The starting design is a 126-residue nanobody, modelled against a mostly helical surface of a thiamine-binding protein domain-containing protein from Aerococcaceae. All structures and outcomes here come from prediction, and none has been measured experimentally.

Target: MSRGSIAFQVLPLYTEEKRSLAAIDRAIAHIQAQQDIHMSVGAFETTLEGEFARLMQVLEEAVVIAGENGEDIFVNVKLRYHKEGEMLTSEDKLAKYRS

Starting nanobody: QVQLVESGGGLVQAGGSLRLSCAVSGRTSGVYRMGWFRQAPGKEREFVAGIFLIRDSTYVADSAKGRFTISRDNAKNSVYLQMDSLKPEDTALYYCAAYTLDTDEDDSGVTFDIYWGQGTQVTVSS

The two are predicted to dock like this:
Amino acid sequence: MSRGSIAFQVLPLYTEEKRSLAAIDRAIAHIQAQQDIHMSVGAFETTLEGEFARLMQVLEEAVVIAGENGEDIFVNVKLRYHKEGEMLTSEDKLAKYRS
Amino acid sequence: QVQLVESGGGLVQAGGSLRLSCAVSGRTSGVYRMGWFRQAPGKEREFVAGIFLIRDSTYVADSAKGRFTISRDNAKNSVYLQMDSLKPEDTALYYCAAYTLDTDEDDSGVTFDIYWGQGTQVTVSS
């Protein structure tokens, strides 16, 4: 299956600080409840790693729940995508350079 | 605050089908995601399927993909697991889970909880 990583940041617009933090916290709580992805939460952004289609589903869900109470949500997203079935492994790439 | 009652388990021959139901009651307005888990004797509890209720998006674990389908009936406050092409390896106690997120009225915090049912036994004979 295709693999990927997503780094994203939820930025509620035109919203009071408390409400902005609550929206962000809902997104983080939802992501932390997922058992099939690797995640880390930083001061700046949240990163997800796993099967690409699943990550996109989780991202969409996180955005929806962040704005559930009517918040206007801006999201910065960086994506990395690999079609796993056609990718050389790190060991395969390194073996090329050892000869 | 949220009560879950599973039903629909039983004994079935390999290749057969069962439909599990999970009735949700209590403070249901905060429930945003439902899931099914299972635990076979001597094994860890494992995720089977989930549904994100806000958008009705679903996810099924690889072991059940193509055989199991999760769905809901909002009018009945119920979530279902349709299990087809059952295998002896599917024998387990099946649990329903409900996920809640509650934002404090003053937006000062978010509380996350998971509620579990008592489970319903599924036994698949060879």

Numbering is sequential along each chain, without an antibody scheme. The binder's CDR2 lies along the target helix running from Arg54 to Ile65. CDR3 follows the helical stretch from Lys18 to Ala33, CDR1 reaches His30 and Gln34, and framework Phe37 rests on the target's Gln35. Each step mutates the parent, meaning the best design so far.

## Step 1: F52I and S57E

In CDR2, Phe52 packs against target His30, Glu61 and Val64, while Ser57 hydrogen-bonds to Glu61. With F52I and S57E, the predicted verdict is severe impairment, and the parent stays.

No reliable pose emerges. Isoleucine removes a broad ring and glutamate brings negative charge toward Glu61, so either could be responsible.

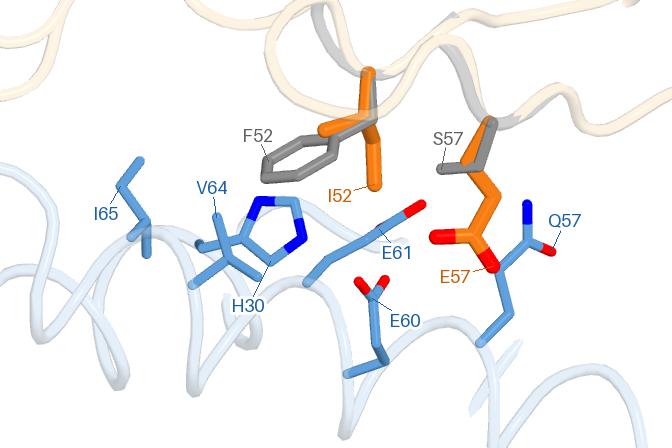
F52I and S57E laid onto the parent's pose near His30, Glu61 and Val64, with old side chains gray, new ones orange and target residues blue. These views use one predicted model apiece and draw its polar contacts as dashes; the text goes by what most predictions agree on, which may be fewer bonds.

## Step 2: Y59H

Tyr59 in CDR2 hydrogen-bonds to target Asp36 and lies against Asp36 and Arg54. Y59H is predicted to bind more tightly and becomes the parent.

Histidine keeps the same contacts. Elsewhere, binder Phe47 gains target Gln35, and binder Ile54 loses target Ile65. The smaller polar ring may let the nanobody settle better, though the contacts offer no clear explanation.

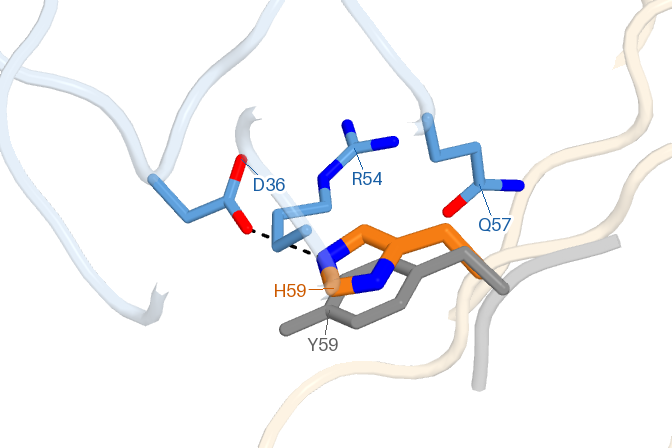
Y59H beside target Asp36, Arg54 and Gln57.

## Step 3: R33S and L101Y

Arg33 in CDR1 hydrogen-bonds to target Gln34 and the Ala33 backbone, close to the like charge of Arg54. Leu101 in CDR3 packs on target Arg26 and Ile65. Should R33S and L101Y be adopted, the target is expected to be held far more weakly, so both are dropped.

The variant has no dependable placement. Serine may leave a gap, or tyrosine may crowd the space between the helices.

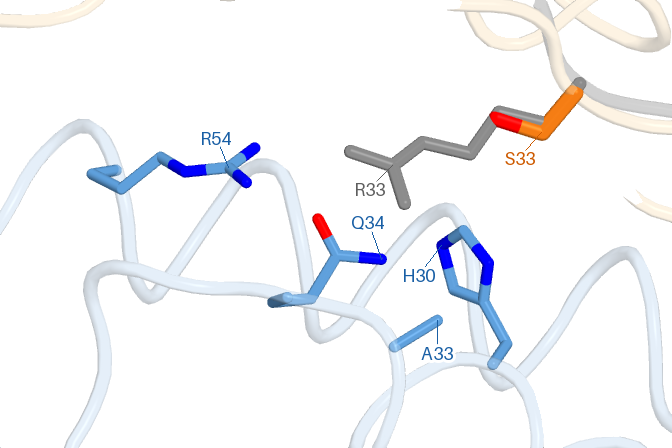
R33S laid onto the parent's pose near target His30, Ala33, Gln34 and Arg54.

## Step 4: T103E

Thr103 in CDR3 hydrogen-bonds to target Arg26. T103E brings a predicted loss of affinity and is set aside.

Glutamate packs on Arg26, forms a salt bridge with it and hydrogen-bonds to target Asn69. Binder Ile54 regains Ile65, but binder Asp107 and Val110 lose their packing on Arg19 and Arg26, respectively. The longer side chain seems to displace CDR3, showing how an attractive new contact can carry costs nearby.

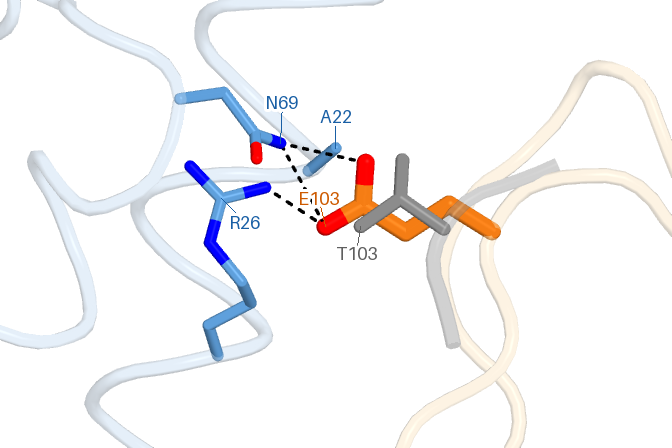
T103E with target Ala22, Arg26 and Asn69.

## Step 5: T103V

T103V replaces the same threonine, still hydrogen-bonded to target Arg26 in the parent. The computed verdict is a large impairment, and threonine stays.

The model cannot place this variant with confidence. Valine has nearly the shape of threonine but lacks its hydroxyl, which suggests that the polar group matters.

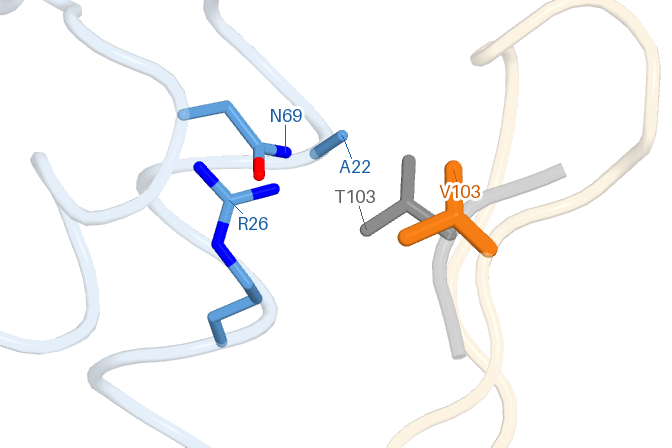
T103V near target Ala22, Arg26 and Asn69.

## Step 6: T58V and V110R

Thr58 in CDR2 makes a backbone hydrogen bond to target Gln57, and Val110 in CDR3 sits against target Ala22, Asp25 and Arg26. The pair T58V and V110R is predicted to be much looser than the parent and is discarded.

No convincing complex forms. Arginine could pair with Asp25, but it also brings bulk and like charge to Arg26. An effect of Val58 on the shape of CDR2 cannot be excluded.

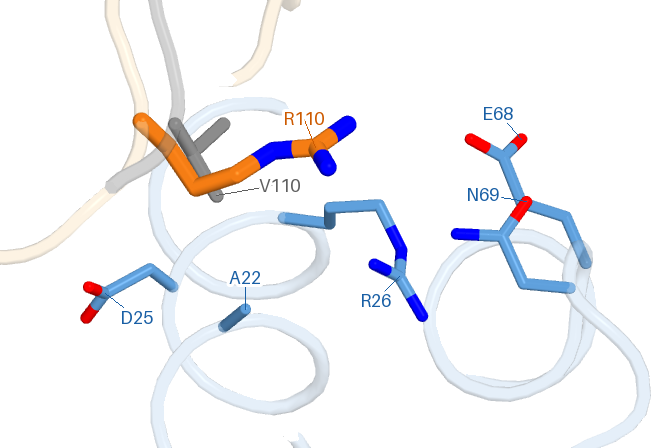
V110R near target Ala22, Asp25 and Arg26.

## Step 7: T103W

T103W puts a large ring where Thr103 hydrogen-bonds to target Arg26. With it, the target is expected to be held more weakly, and the parent is unchanged.

Tryptophan spreads over target Arg26, Glu68 and Asn69, and binder Ile54 recovers Ile65. However, the hydrogen bond disappears and binder Asp107 leaves Lys18 and Arg19. Together, the substitutions at 103 suggest a need for something both small and polar.

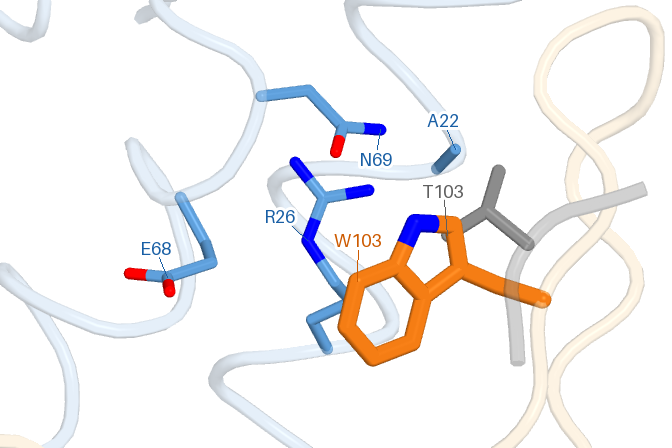
T103W with target Arg26, Glu68 and Asn69.

## Step 8: F112Y

Phe112 in CDR3 covers target Ala29 and Ala33. F112Y lowers the predicted affinity and is not kept.

Tyrosine touches the same alanines, so the contacts do not explain the loss. Possibly its hydroxyl gives up water without finding a partner on this nonpolar patch.

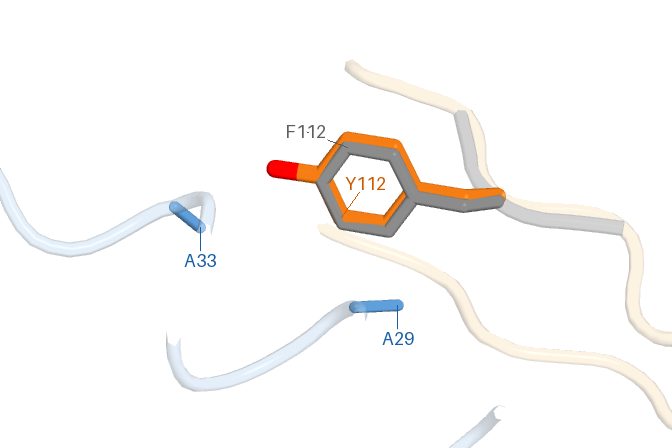
F112Y over target Ala29 and Ala33.

## Step 9: F52K

In the current parent, Phe52 touches target His30, Glu61, Val64 and Ile65. If F52K is introduced, modelled binding is badly impaired, so phenylalanine remains.

The pose becomes uncertain. Although Glu61 offers an opposite charge, a flexible lysine probably cannot replace a flat nonpolar surface between the helices.

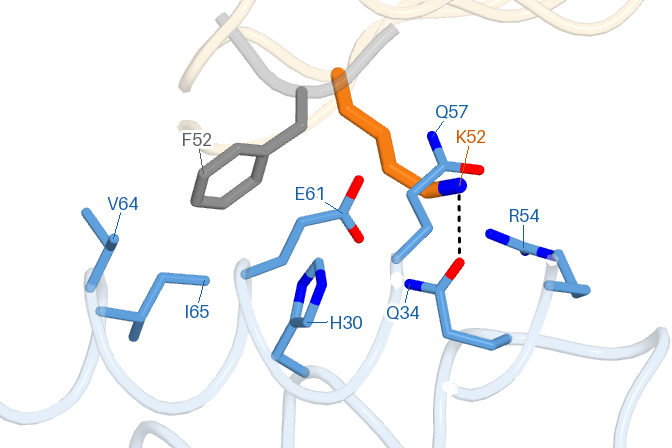
F52K among target His30, Glu61, Val64 and Ile65.

## Step 10: R55L and S108K

Arg55 in CDR2 forms a salt bridge with target Glu60 and packs on Val64, while Ser108 in CDR3 has no lasting target contact. R55L with S108K is predicted to be tighter, and both pass into the new parent.

Leu55 packs on Glu60 and Val64, Lys108 finds no steady partner, and binder Asp107 loses target Arg19. Nonpolar packing may be worth more here than a salt bridge, but neither mutation is tested alone.

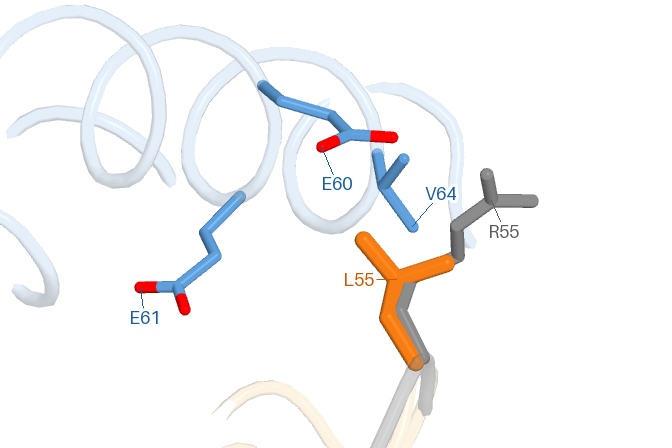
R55L beside target Glu60, Glu61 and Val64.

## Step 11: F52L

F52L exchanges the ring lying on target His30, Glu61, Val64 and Ile65 for a branched chain. The expected hold on the target is far weaker, and the mutation is rejected.

No trustworthy pose is found. Leucine is nonpolar too, so hydrophobicity alone appears insufficient, and the ring's size and flatness probably count.

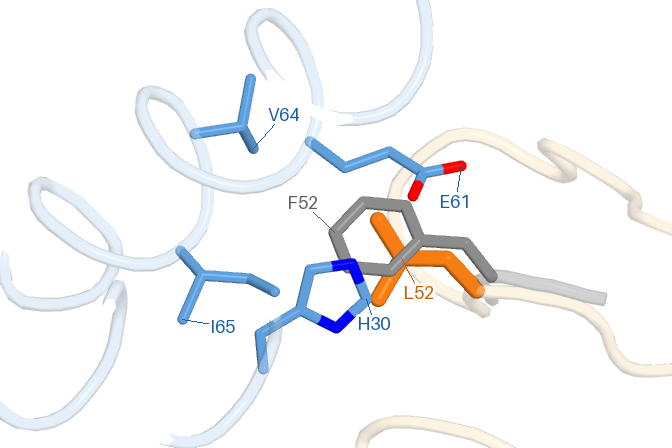
F52L near target His30, Glu61, Val64 and Ile65.

## Step 12: F52Y

F52Y adds a hydroxyl to that same ring, between target His30 and the Glu61 to Ile65 stretch. The prediction is a large affinity loss, and the parent stands.

Again the placement is unreliable. The site may lack room or a partner for the hydroxyl. With the earlier substitutions, this suggests a close fit to phenylalanine itself.

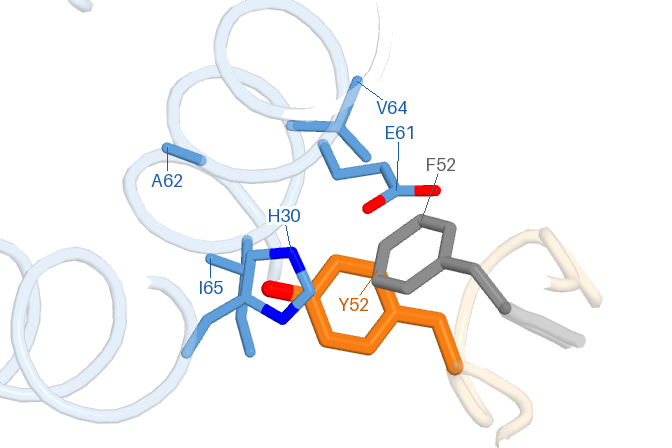
F52Y near target His30, Glu61, Ala62, Val64 and Ile65.

## Step 13: L55H and T58S

Leu55 rests on target Glu60 and Val64, and Thr58 makes its backbone hydrogen bond to Gln57. For L55H with T58S, the computed verdict is strong impairment, and neither is retained.

The model settles on no clear pose. Histidine may suit Val64 poorly, or serine may loosen CDR2. Both changes tried at 58 have companions, so its role remains unresolved.

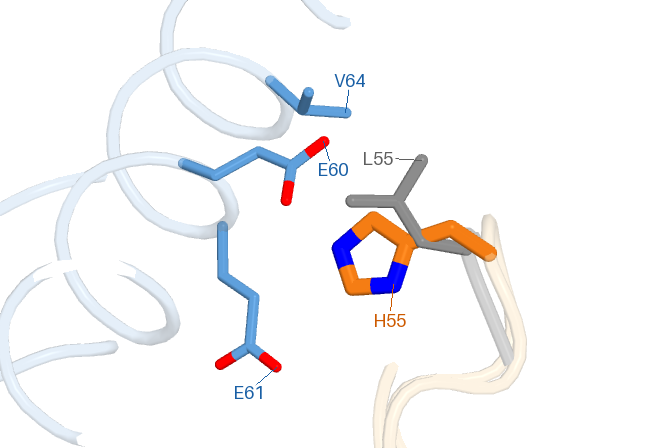
L55H laid onto the parent's pose near target Glu60, Glu61 and Val64.

## Step 14: Y32L

Tyr32 in CDR1 packs against target His30 and Ile65. Y32L is predicted to be far looser than the parent and is left behind.

No well-defined complex results. Tyrosine spans both helices and hydrogen-bonds to His30 in the starting model, and leucine probably lacks the reach and polarity to stand in.

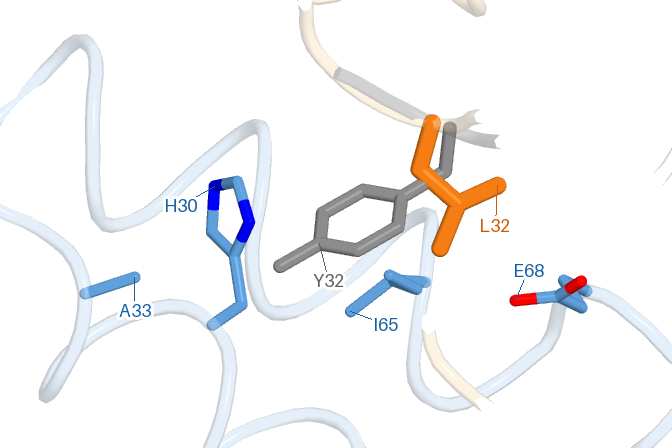
Y32L near target His30, Ala33, Ile65 and Glu68.

## Step 15: R33Y and I54L

Binder Arg33 still hydrogen-bonds to target Ala33 and Gln34 near the positive Arg54, and binder Ile54 touches Val64. With R33Y and I54L, the target is expected to be held more tightly, and this variant becomes the parent.

Tyr33 gives up those hydrogen bonds and packs on His30, while Leu54 reaches both Val64 and Ile65. Relief of charge repulsion and fuller packing are both plausible, and the credit cannot be divided.

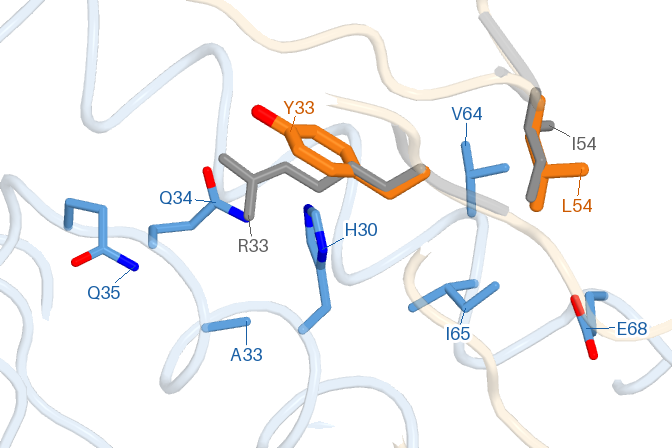
R33Y and I54L with target His30, Gln34, Val64 and Ile65.

## Step 16: F52I and H59W

Phe52 lies on target His30, Glu61, Val64 and Ile65, while His59 hydrogen-bonds to Asp36 and packs on Asp36 and Arg54. F52I with H59W brings a steep predicted loss of affinity, so the parent is kept.

No credible pose remains. Losing Phe52 could suffice, given the earlier steps, which leaves tryptophan's own effect unknown.

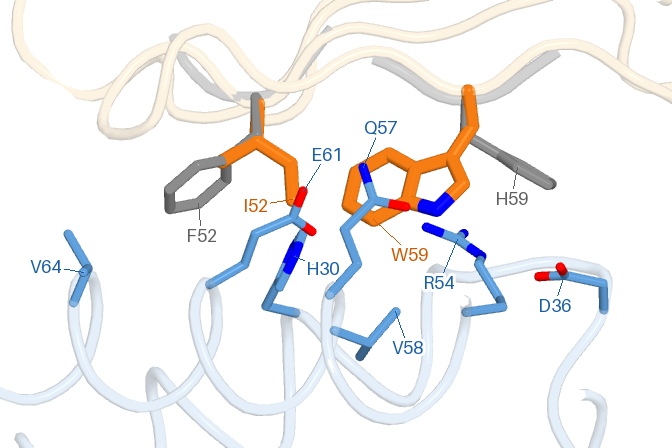
F52I and H59W laid onto the parent's pose near target His30, Asp36, Arg54, Glu61 and Val64.

## The resulting design

The best design comes from step 15 and carries R33Y, I54L, R55L, Y59H and S108K. It is predicted to bind far better than the start, with a confidently modelled interface in which Lys108 now touches target Lys18.

Final nanobody: QVQLVESGGGLVQAGGSLRLSCAVSGRTSGVYYMGWFRQAPGKEREFVAGIFLLLDSTHVADSAKGRFTISRDNAKNSVYLQMDSLKPEDTALYYCAAYTLDTDEDDKGVTFDIYWGQGTQVTVSS

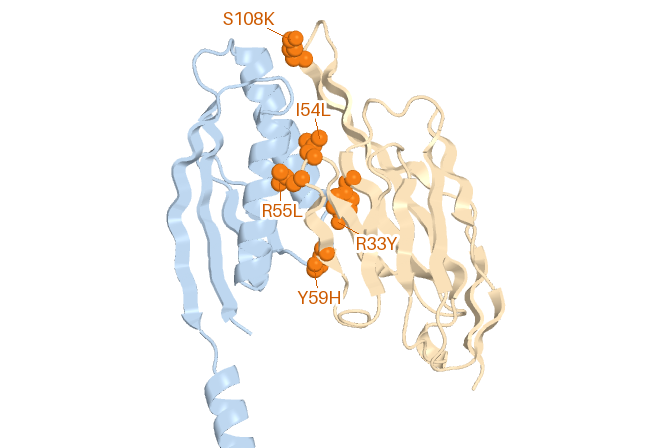
The final complex, with the target pale blue, the binder pale orange and side chains that differ from the start as orange spheres.

The predictions favor aromatic and nonpolar packing across the target's His30, Val64 and Ile65. On the binder, that means phenylalanine specifically at 52 and tyrosine at 32, supported by Tyr33, Leu54 and Leu55, whose individual contributions are untested. Around this center, they favor histidine at 59 facing target Asp36, a small hydroxyl-bearing residue at 103 facing Arg26, and phenylalanine at 112 by Ala33.

They argue against replacing Phe52, shrinking Tyr32, adding a hydroxyl at 112, or making 103 larger or nonpolar. Ser57, Thr58, Leu101 and Val110 change only in pairs that fare poorly, so keeping them is the cautious choice.